The target is Scavenger receptor cysteine-rich type 1 M130 from Paramuricea clavata.

Target sequence: MKTIYDNERAQDSRRSPRVGQSRFAILGDSMLKQINARRIQQGMKHKIVVKTFPGAGIKEMNHYVKPTLLTAPNKLILHVGTNDLQRMTPDELLTHVQKLGESITRENGNIELVLSEIITRNDDKTLADKVNEYNKGLAQLCIERNWCLIRHNNIDVNHLNNYGLHLNKQGTSVLAKNIKQFLNRN

Starting nanobody, numbered sequentially along the chain: QVQLVESGGGPVEAGGSLRLSCAASGRTFDILAFAWFRQAPGKEREFLSVLGWSGKLLSIADSVKGRFTMSRDPAKITVYLQMNGLKPEDTAVYYCAAMKETGSIRRLSESSFDDWGQGTQVTVSS

A model of the two together, with the target as the first chain:
């Protein structure tokens, strides 16, 4: 298997100076609906694009990423999986995520893939347990494949609205901060 | 805070074997993964292997693949690095490190790991 240290990516800094300018794409389901690209971009040199696909699962995301891949972003953040756990197991979802991530990285070697944990929920205990199991497996997958992961373990039930699935205003702010902090630290 | 203590280093002849141990203590409940690194004199620290908390080997460096194996004692919080077919270029201080469940995962590097041991010296004579 590949070594954890992939020195070819570190050598991109030798190309003509792209002084501080990077393009980052954030794609996901309705959990991103209230995320504002301009607020994330504030105070950084990078361009941020957020694309939201309500109701999208992993299979739909496989198609929805393609226009964004053609723009060749430096980082691609994917936030998807909440909708899938109603109809598949965490292990099945992890298999689909692995296949999508492999396809993206194989065909787009200069894009840094970043996965985003899906958010905890309080509307259905079985689904909440599946979320926890999936997120643990996602961390292992990202370590194994040397993909980045944005974790949201600082988002709990107090960050959800009264229905227990979608974020309240505080939760949206924490999600945005997690993404921004990740992007600022490169 | 997790405390990591390496042991099992020492002198060994080329072609020989050593087994390094790393005992973890303290707040171990949030450990996601363990790693071994090494640092030869005058060189940067080199990643060797990563083992998930479950005992699954997640990655191993090409330079040691087939010669080194990483494992965990299922009964206690101790990880091992079995080193076979040792060569003089394996001479280094070997470090155990732990990654916690908190914080984002980035490209695996030294900065990916929160807690480190003090290291154990391995010296391979020709």
């Amino acid at each position: 298997m590949k070594t954890i240290y992939d020195n070819e990516r570190a050598q991109d800094s030798r190309r003509s100076p792209r002084v501080g300018q990077s393009r980052f794409a954030i794609l996901g389901d309705s959990m991103l609906k209230q995320i504002n690209a301009r607020r994330i971009q504030q105070g950084m040199k990078h361009k941020i694009v957020v694309k939201t696909f309500p109701g999208a699962g992993i299979k739909e995301m496989n198609h929805y990423v393609k226009p964004t891949l053609l723009t060749a972003p430096n980082k691609l953040i994917l936030h998807v999986g909440t909708n899938d756990l109603q109809r598949m197991t965490p292990d099945e979802l992890l298999t689909h995520v692995q296949k999508l991530g492999e396809s993206i990285t194989r065909e787009n070697g200069n894009i840094e893939l970043v996965l985003s944990e899906i958010i905890t929920r309080n509307d259905d205990k079985t689904l909440a347990d599946k979320v926890n199991e999936y997120n643990k497996g996602l961390a292992q997958l990202c370590i194994e494949r040397n993909w980045c992961l944005i974790r949201h373990n600082n988002i709990d039930v107090n960050h959800l609205n009264n229905y227990g699935l979608h974020l309240n205003k505080q939760g949206t702010s924490v999600l945005a901060k997690n993404i921004k902090q990740f992007l600022n630290r490169n | 805070q997790v405390q990591l203590v390496e042991s099992g280093g020492g002198p060994v002849e080329a072609g020989g074997s050593l087994r390094l141990s790393c005992a973890a203590s303290g707040r171990t409940f949030d450990i996601l993964a363990f790693a071994w690194f090494r640092q030869a004199p005058g060189k940067e620290r080199e990643f060797l292997s990563v083992l998930g908390w479950s005992g699954k080997l997640l990655s191993i460096a090409d330079s040691v693949k087939g010669r080194f194996t990483m494992s965990r004692d299922p009964a206690k919080i101790t990880v091992y690095l079995q080193m076979n077919g040792l060569k003089p270029e394996d001479t280094a201080v070997y470090y155990c490190a732990a990654m916690k469940e908190t914080g984002s995962i980035r490209r695996l590097s030294e900065s990916s790991f929160d807690d480190w041991g003090q290291g154990t010296q391995v010296t391979v004579s020709s």

Every structure here is predicted, and every outcome is computed from those models rather than measured.

## Candidate 1: R106K/R107T/L108E

These swaps lie in the binder's CDR3. Arg106 packs against target Phe182 and Arg185 and hydrogen-bonds to the Phe182 backbone. Arg107 pairs with target Glu112 and touches Asn146, while Leu108 meets Ile143 and Asn146.

The candidate scores far below the parent, the best design so far. No reliable binding mode emerges, so the cause is unclear, though charged glutamate may sit poorly beside hydrophobic Ile143.

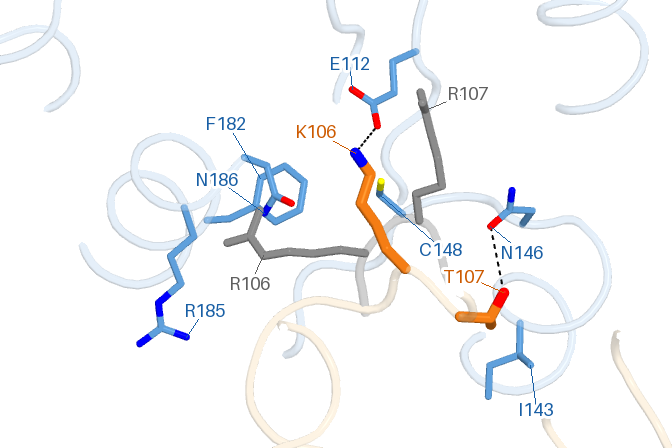
R106K and R107T near target Glu112, Asn146, Phe182 and Arg185, with old side chains gray, new ones orange and target residues blue. Dashes in these pictures mark polar contacts in a single prediction; a bond that most other predictions lack is treated as absent in the text.

## Candidate 2: W53D/G103R/S104T

Trp53 in CDR2 has no consistent partner. In CDR3, the Gly103 backbone hydrogen-bonds to target Arg151, and Ser104 rests on Phe182.

This combination ranks higher and becomes the parent. Asp53 grazes target Gln140, Arg103 and Thr104 keep their predecessors' contacts, and binder Arg107 loses its salt bridge. Threonine's extra methyl may suit the Phe182 ring, but no single swap can be credited.

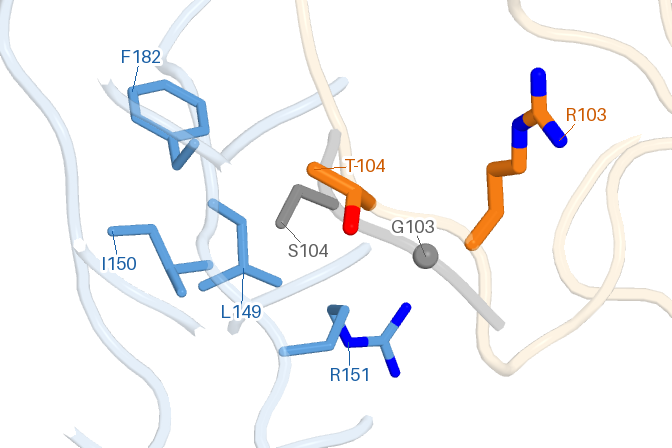
S104T and G103R beside target Arg151 and Phe182.

## Candidate 3: G52T/T104N

Gly52 in CDR2 only brushes target Gln140, and Thr104 lies against Phe182.

The pair ranks far lower. The binder docks differently, with Asn104 hydrogen-bonding to target Asn146 and Thr52 skimming Gln140, Ile143 and Glu144. A polar amide may be a poor partner for Phe182, or the added bulk at 52 may displace the binder.

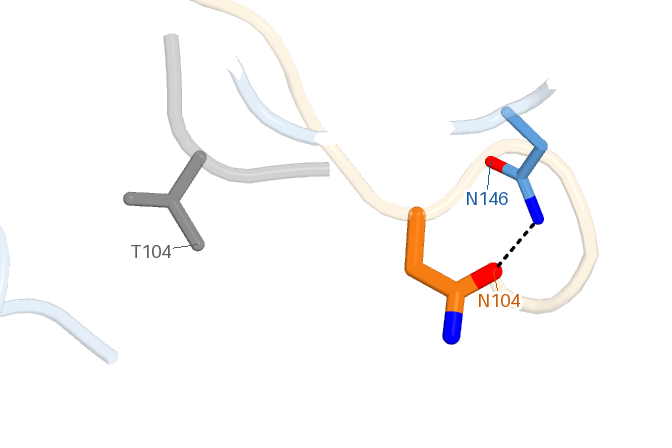
T104N near target Asn146, with the old binder laid onto the new pose.

## Candidate 4: E101N/R107D

Glu101 in CDR3 forms a salt bridge with target Lys136 and a backbone hydrogen bond to Arg151. Arg107 now hardly reaches Asn146.

The result scores far above the parent and replaces it. Asn101 gives up the salt bridge but adds a second hydrogen bond to target Arg151, while Asp107 remains peripheral. The added bond may secure the loop, although the charge reversal at 107 could also matter.

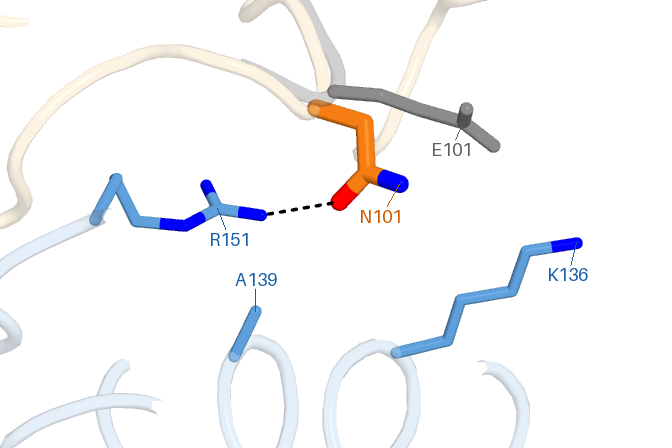
E101N among target Lys136, Ala139 and Arg151.

## Candidate 5: L32Y/L58Y/R106K

Leu32 in CDR1 covers target Ala139, Gln140 and Ile143, and Leu58 in CDR2 covers Gln140, Ile143 and Glu144 on the same helix. Arg106 holds Phe182.

Together the swaps fall far below the parent, and the model cannot place the binder with confidence. The rings may crowd the helix, though R106K, shared with candidate 1, is also suspect.

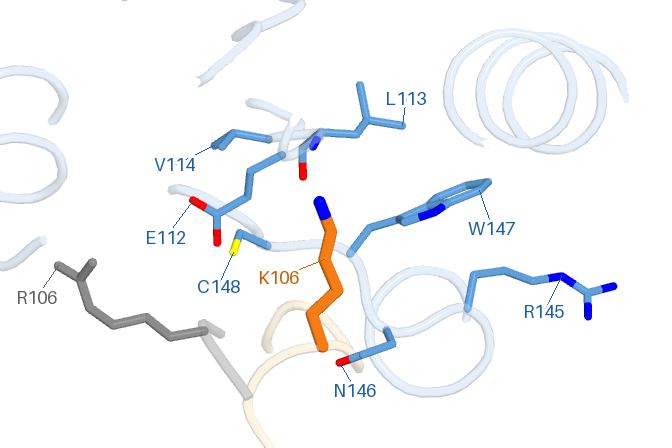
R106K with the variant laid onto the earlier design's pose, near target Glu112, Arg145, Asn146 and Trp147.

## Candidate 6: T102K

Thr102 in CDR3 packs against target Asn153.

Lysine ranks lower. It only grazes target Arg151, and its neighbours rearrange: Asn101 loses its backbone bond to Arg151, while Arg103 bonds to that residue's backbone and reaches Asn154. A long, positive side chain probably fits poorly beside the target's arginine.

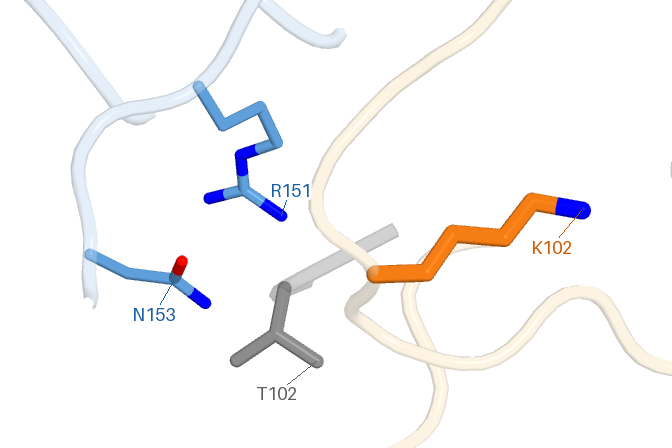
T102K beside target Arg151 and Asn153.

## Candidate 7: A33I/T104S/I105F

Ala33 in CDR1 lightly touches target Ile143, and Thr104 meets Phe182. Ile105 nestles among Ala139, Ile143 and Leu149, pairing backbones with Leu149.

This candidate scores far below the parent. Ile33 gains packing on target Ile143 and Ser104 stays on Phe182. Phe105 keeps the backbone bond but now packs on Cys142 and Ile143, and binder Leu32 and Val50 lose Ile143. The larger side chains may pry apart a snug hydrophobic cluster.

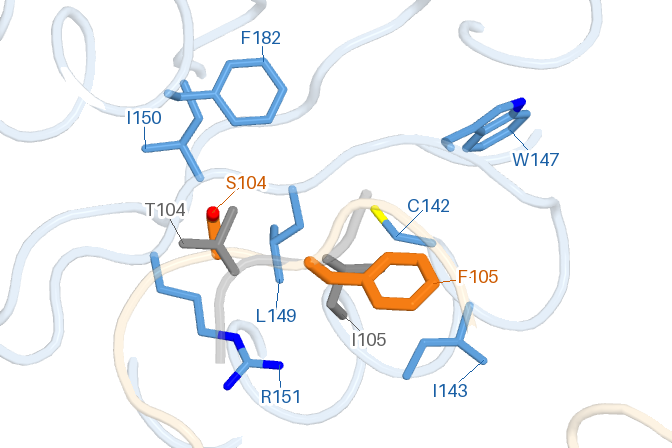
I105F and T104S near target Cys142, Ile143, Leu149 and Phe182.

## Candidate 8: G52S/T102Q

Gly52 sits at the fringe of target Gln140, and Thr102 leans on Asn153.

The ranking is about level, so the parent stays. Ser52 packs on target Gln140, and Gln102 and Lys100 make backbone bonds to Arg151. Asn101 loses its own, however, and Leu32 leaves Gln140 and Ile143. Gains and losses appear to cancel.

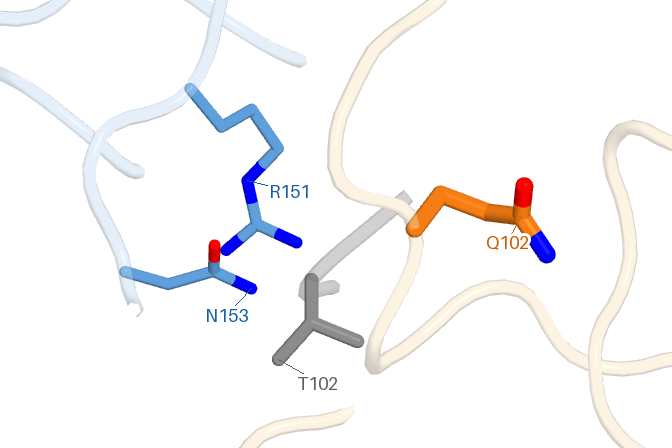
T102Q beside target Arg151 and Asn153.

## Candidate 9: T102S/L108V

Both swaps remove a carbon from CDR3, where Thr102 contacts target Asn153 and Leu108 just reaches Ile143.

The trimmed loop ranks far lower. Ser102 only brushes target Arg151, Val108 skims Ile143 and Asn146, and Asn101 loses its backbone bond. Arg103 gains contacts with Asn153 and Asn154, so the contacts alone do not explain so large a drop.

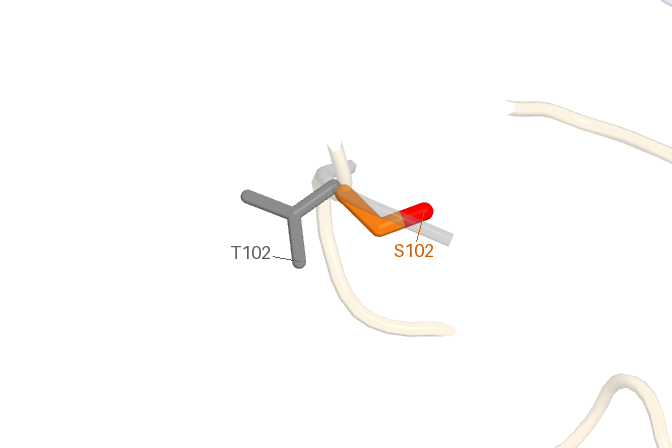
T102S with the old binder laid onto the new pose and no target residue close enough to draw.

## Candidate 10: L32F/L58W/N101Y

Leu32 and Leu58 flank target Gln140 and Ile143, while Asn101 hydrogen-bonds twice to Arg151.

With these three aromatics, the design scores far below the parent. Its placement is too uncertain to read contacts from, but the rings plausibly need more room than this surface offers.

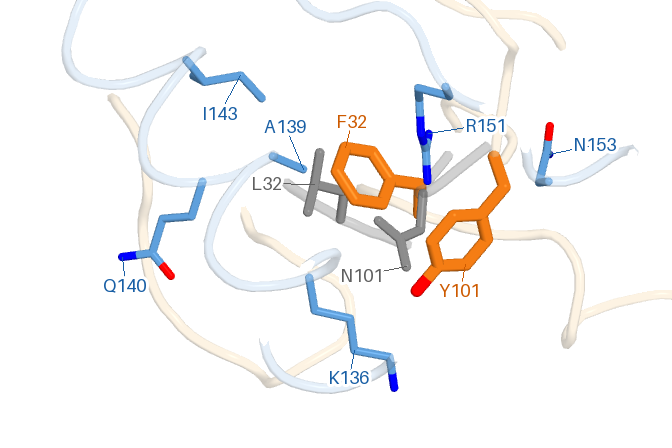
L32F and N101Y near target Ala139, Gln140, Ile143 and Arg151.

## Candidate 11: N101P

This swap isolates Asn101, which holds target Arg151 through both backbone and side chain.

Proline ranks far lower. It makes only glancing contact with target Arg151 and Asn153, and binder Thr102 comes off Asn153. Lacking both a backbone NH and a polar side chain, proline probably cannot sustain the bonding, and its rigid ring may distort the loop.

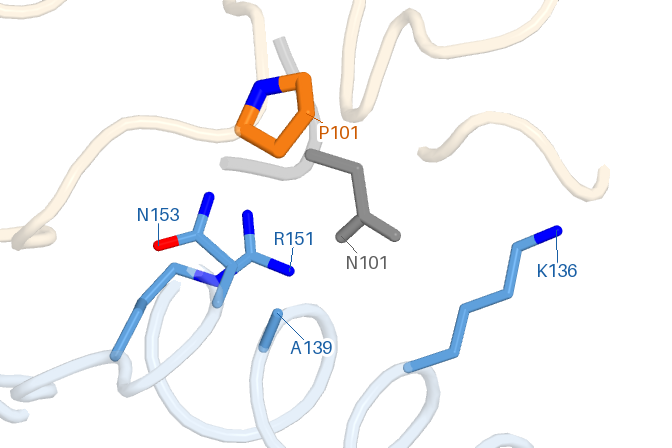
N101P near target Lys136, Arg151 and Asn153.

## Candidate 12: L58Y

Leu58 lies across target Gln140, Ile143 and Glu144.

Tyrosine here puts the candidate far below the parent, with no dependable docking. This swap alone could therefore account for candidate 5. The helix face seems to suit a compact aliphatic side chain better than a broad ring.

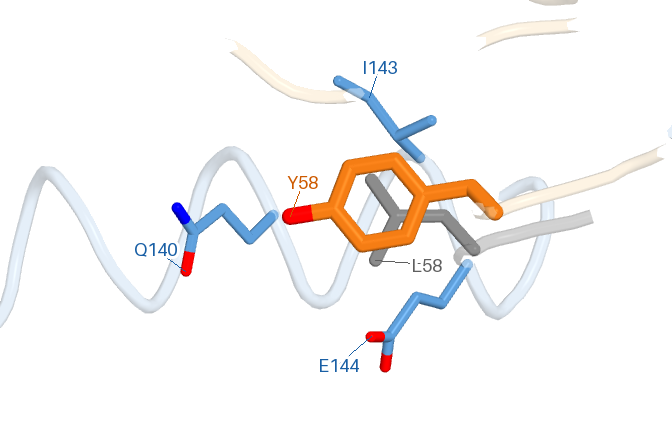
L58Y against target Gln140, Ile143 and Glu144.

## Candidate 13: D53Y

In the parent, Asp53 hydrogen-bonds to target Gln140.

Tyrosine scores above it, giving a new parent. Tyr53 packs on target Lys136 and bonds to Gln140 through its backbone, and neighbouring Ser54 adds two bonds to Gln140. Leu32 shifts from Gln140 and Ile143 to Arg151, and Asn101 loses its backbone bond. The ring likely rests on lysine's hydrocarbon stem, settling CDR2 against the helix.

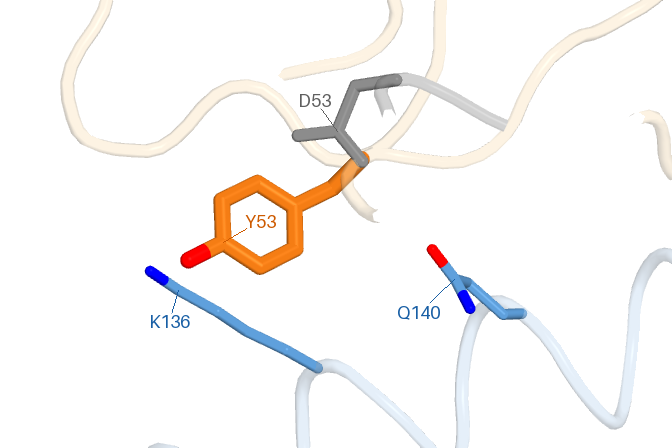
D53Y beside target Lys136 and Gln140.

## Candidate 14: F29L/K56R/L58W

Phe29 in CDR1 grazes target Lys136. In CDR2, Lys56 forms a salt bridge with Glu144, and Leu58 packs alongside.

The trio ranks far lower and yields no trustworthy complex. Arginine preserves the charge at 56, so another ring at 58 is the likelier cause, though it is not isolated here.

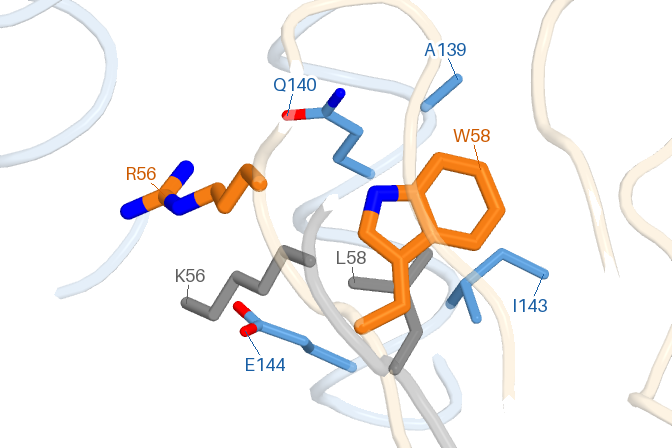
L58W and K56R near target Gln140, Ile143 and Glu144.

## Candidate 15: S54N/T102A

Ser54 makes two hydrogen bonds to target Gln140, and Thr102 now bonds through its backbone to Arg151.

This pair scores below the parent. Ala102 keeps the backbone bond, but Asn54 scarcely touches Gln140. Serine's short reach may be what that glutamine needs, although losing the threonine could contribute.

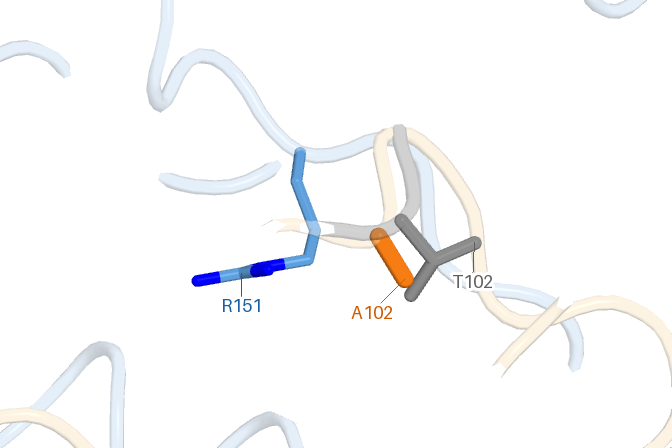
T102A beside target Arg151.

## Candidate 16: L58E/I105V/R106A

Leu58 and Ile105 both pack on target Ile143, with Ile105 also gripping Ala139 and Leu149. Arg106 holds Phe182, despite the like charge of nearby Arg185.

The candidate lands far below the parent, without a credible pose. Glu58 may repel target Glu144, and the two shorter side chains would offer less packing, but these effects cannot be separated.

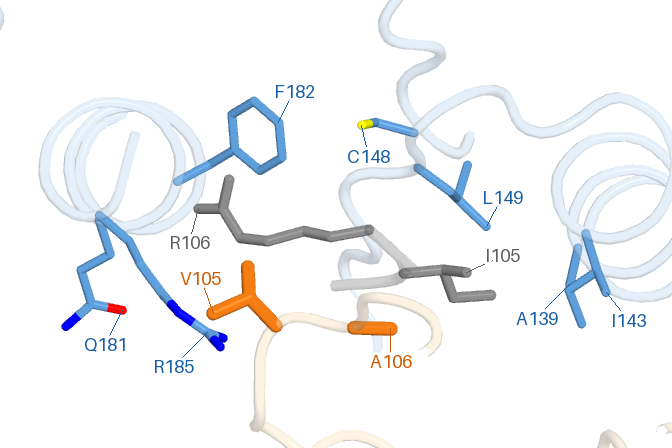
I105V and R106A with the variant laid onto the earlier design's pose, near target Ile143, Leu149, Phe182 and Arg185.

## What the predictions favor

The best design is candidate 13, which carries W53Y/E101N/G103R/S104T/R107D relative to the start. It ranks far higher than the starting nanobody, with a confidently predicted interface.

Final sequence: QVQLVESGGGPVEAGGSLRLSCAASGRTFDILAFAWFRQAPGKEREFLSVLGYSGKLLSIADSVKGRFTMSRDPAKITVYLQMNGLKPEDTAVYYCAAMKNTRTIRDLSESSFDDWGQGTQVTVSS

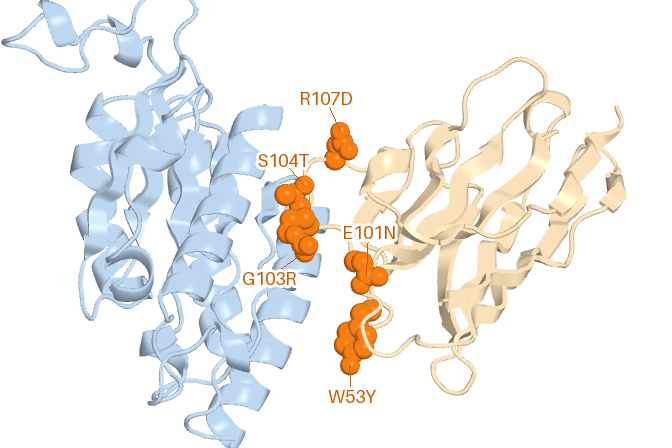
The whole final complex, with the target pale blue, the binder pale orange and side chains that differ from the start as orange spheres.

The predictions favor compact hydrophobic side chains around target Ala139, Ile143 and Leu149, supplied by binder Leu32, Val50, Leu58, Met99 and Ile105. Along the same helix, they favor tyrosine at 53 against Lys136, a small hydroxyl at 54 for Gln140, and lysine at 56 opposite Glu144.

In CDR3, the backbones of Lys100, Thr102 and Arg103 bond to target Arg151, and that of Ile105 to Leu149, while Thr104 and Arg106 cover Phe182. Asparagine at 101 and aspartate at 107 rank well as a pair, though neither is a main contact in the final model.

The clearest things to avoid are tyrosine at 58, proline at 101 and lysine at 102. Extra bulk at 32, 33 or 105 and replacement of Arg106 also accompany large predicted losses, but only in combination with other swaps.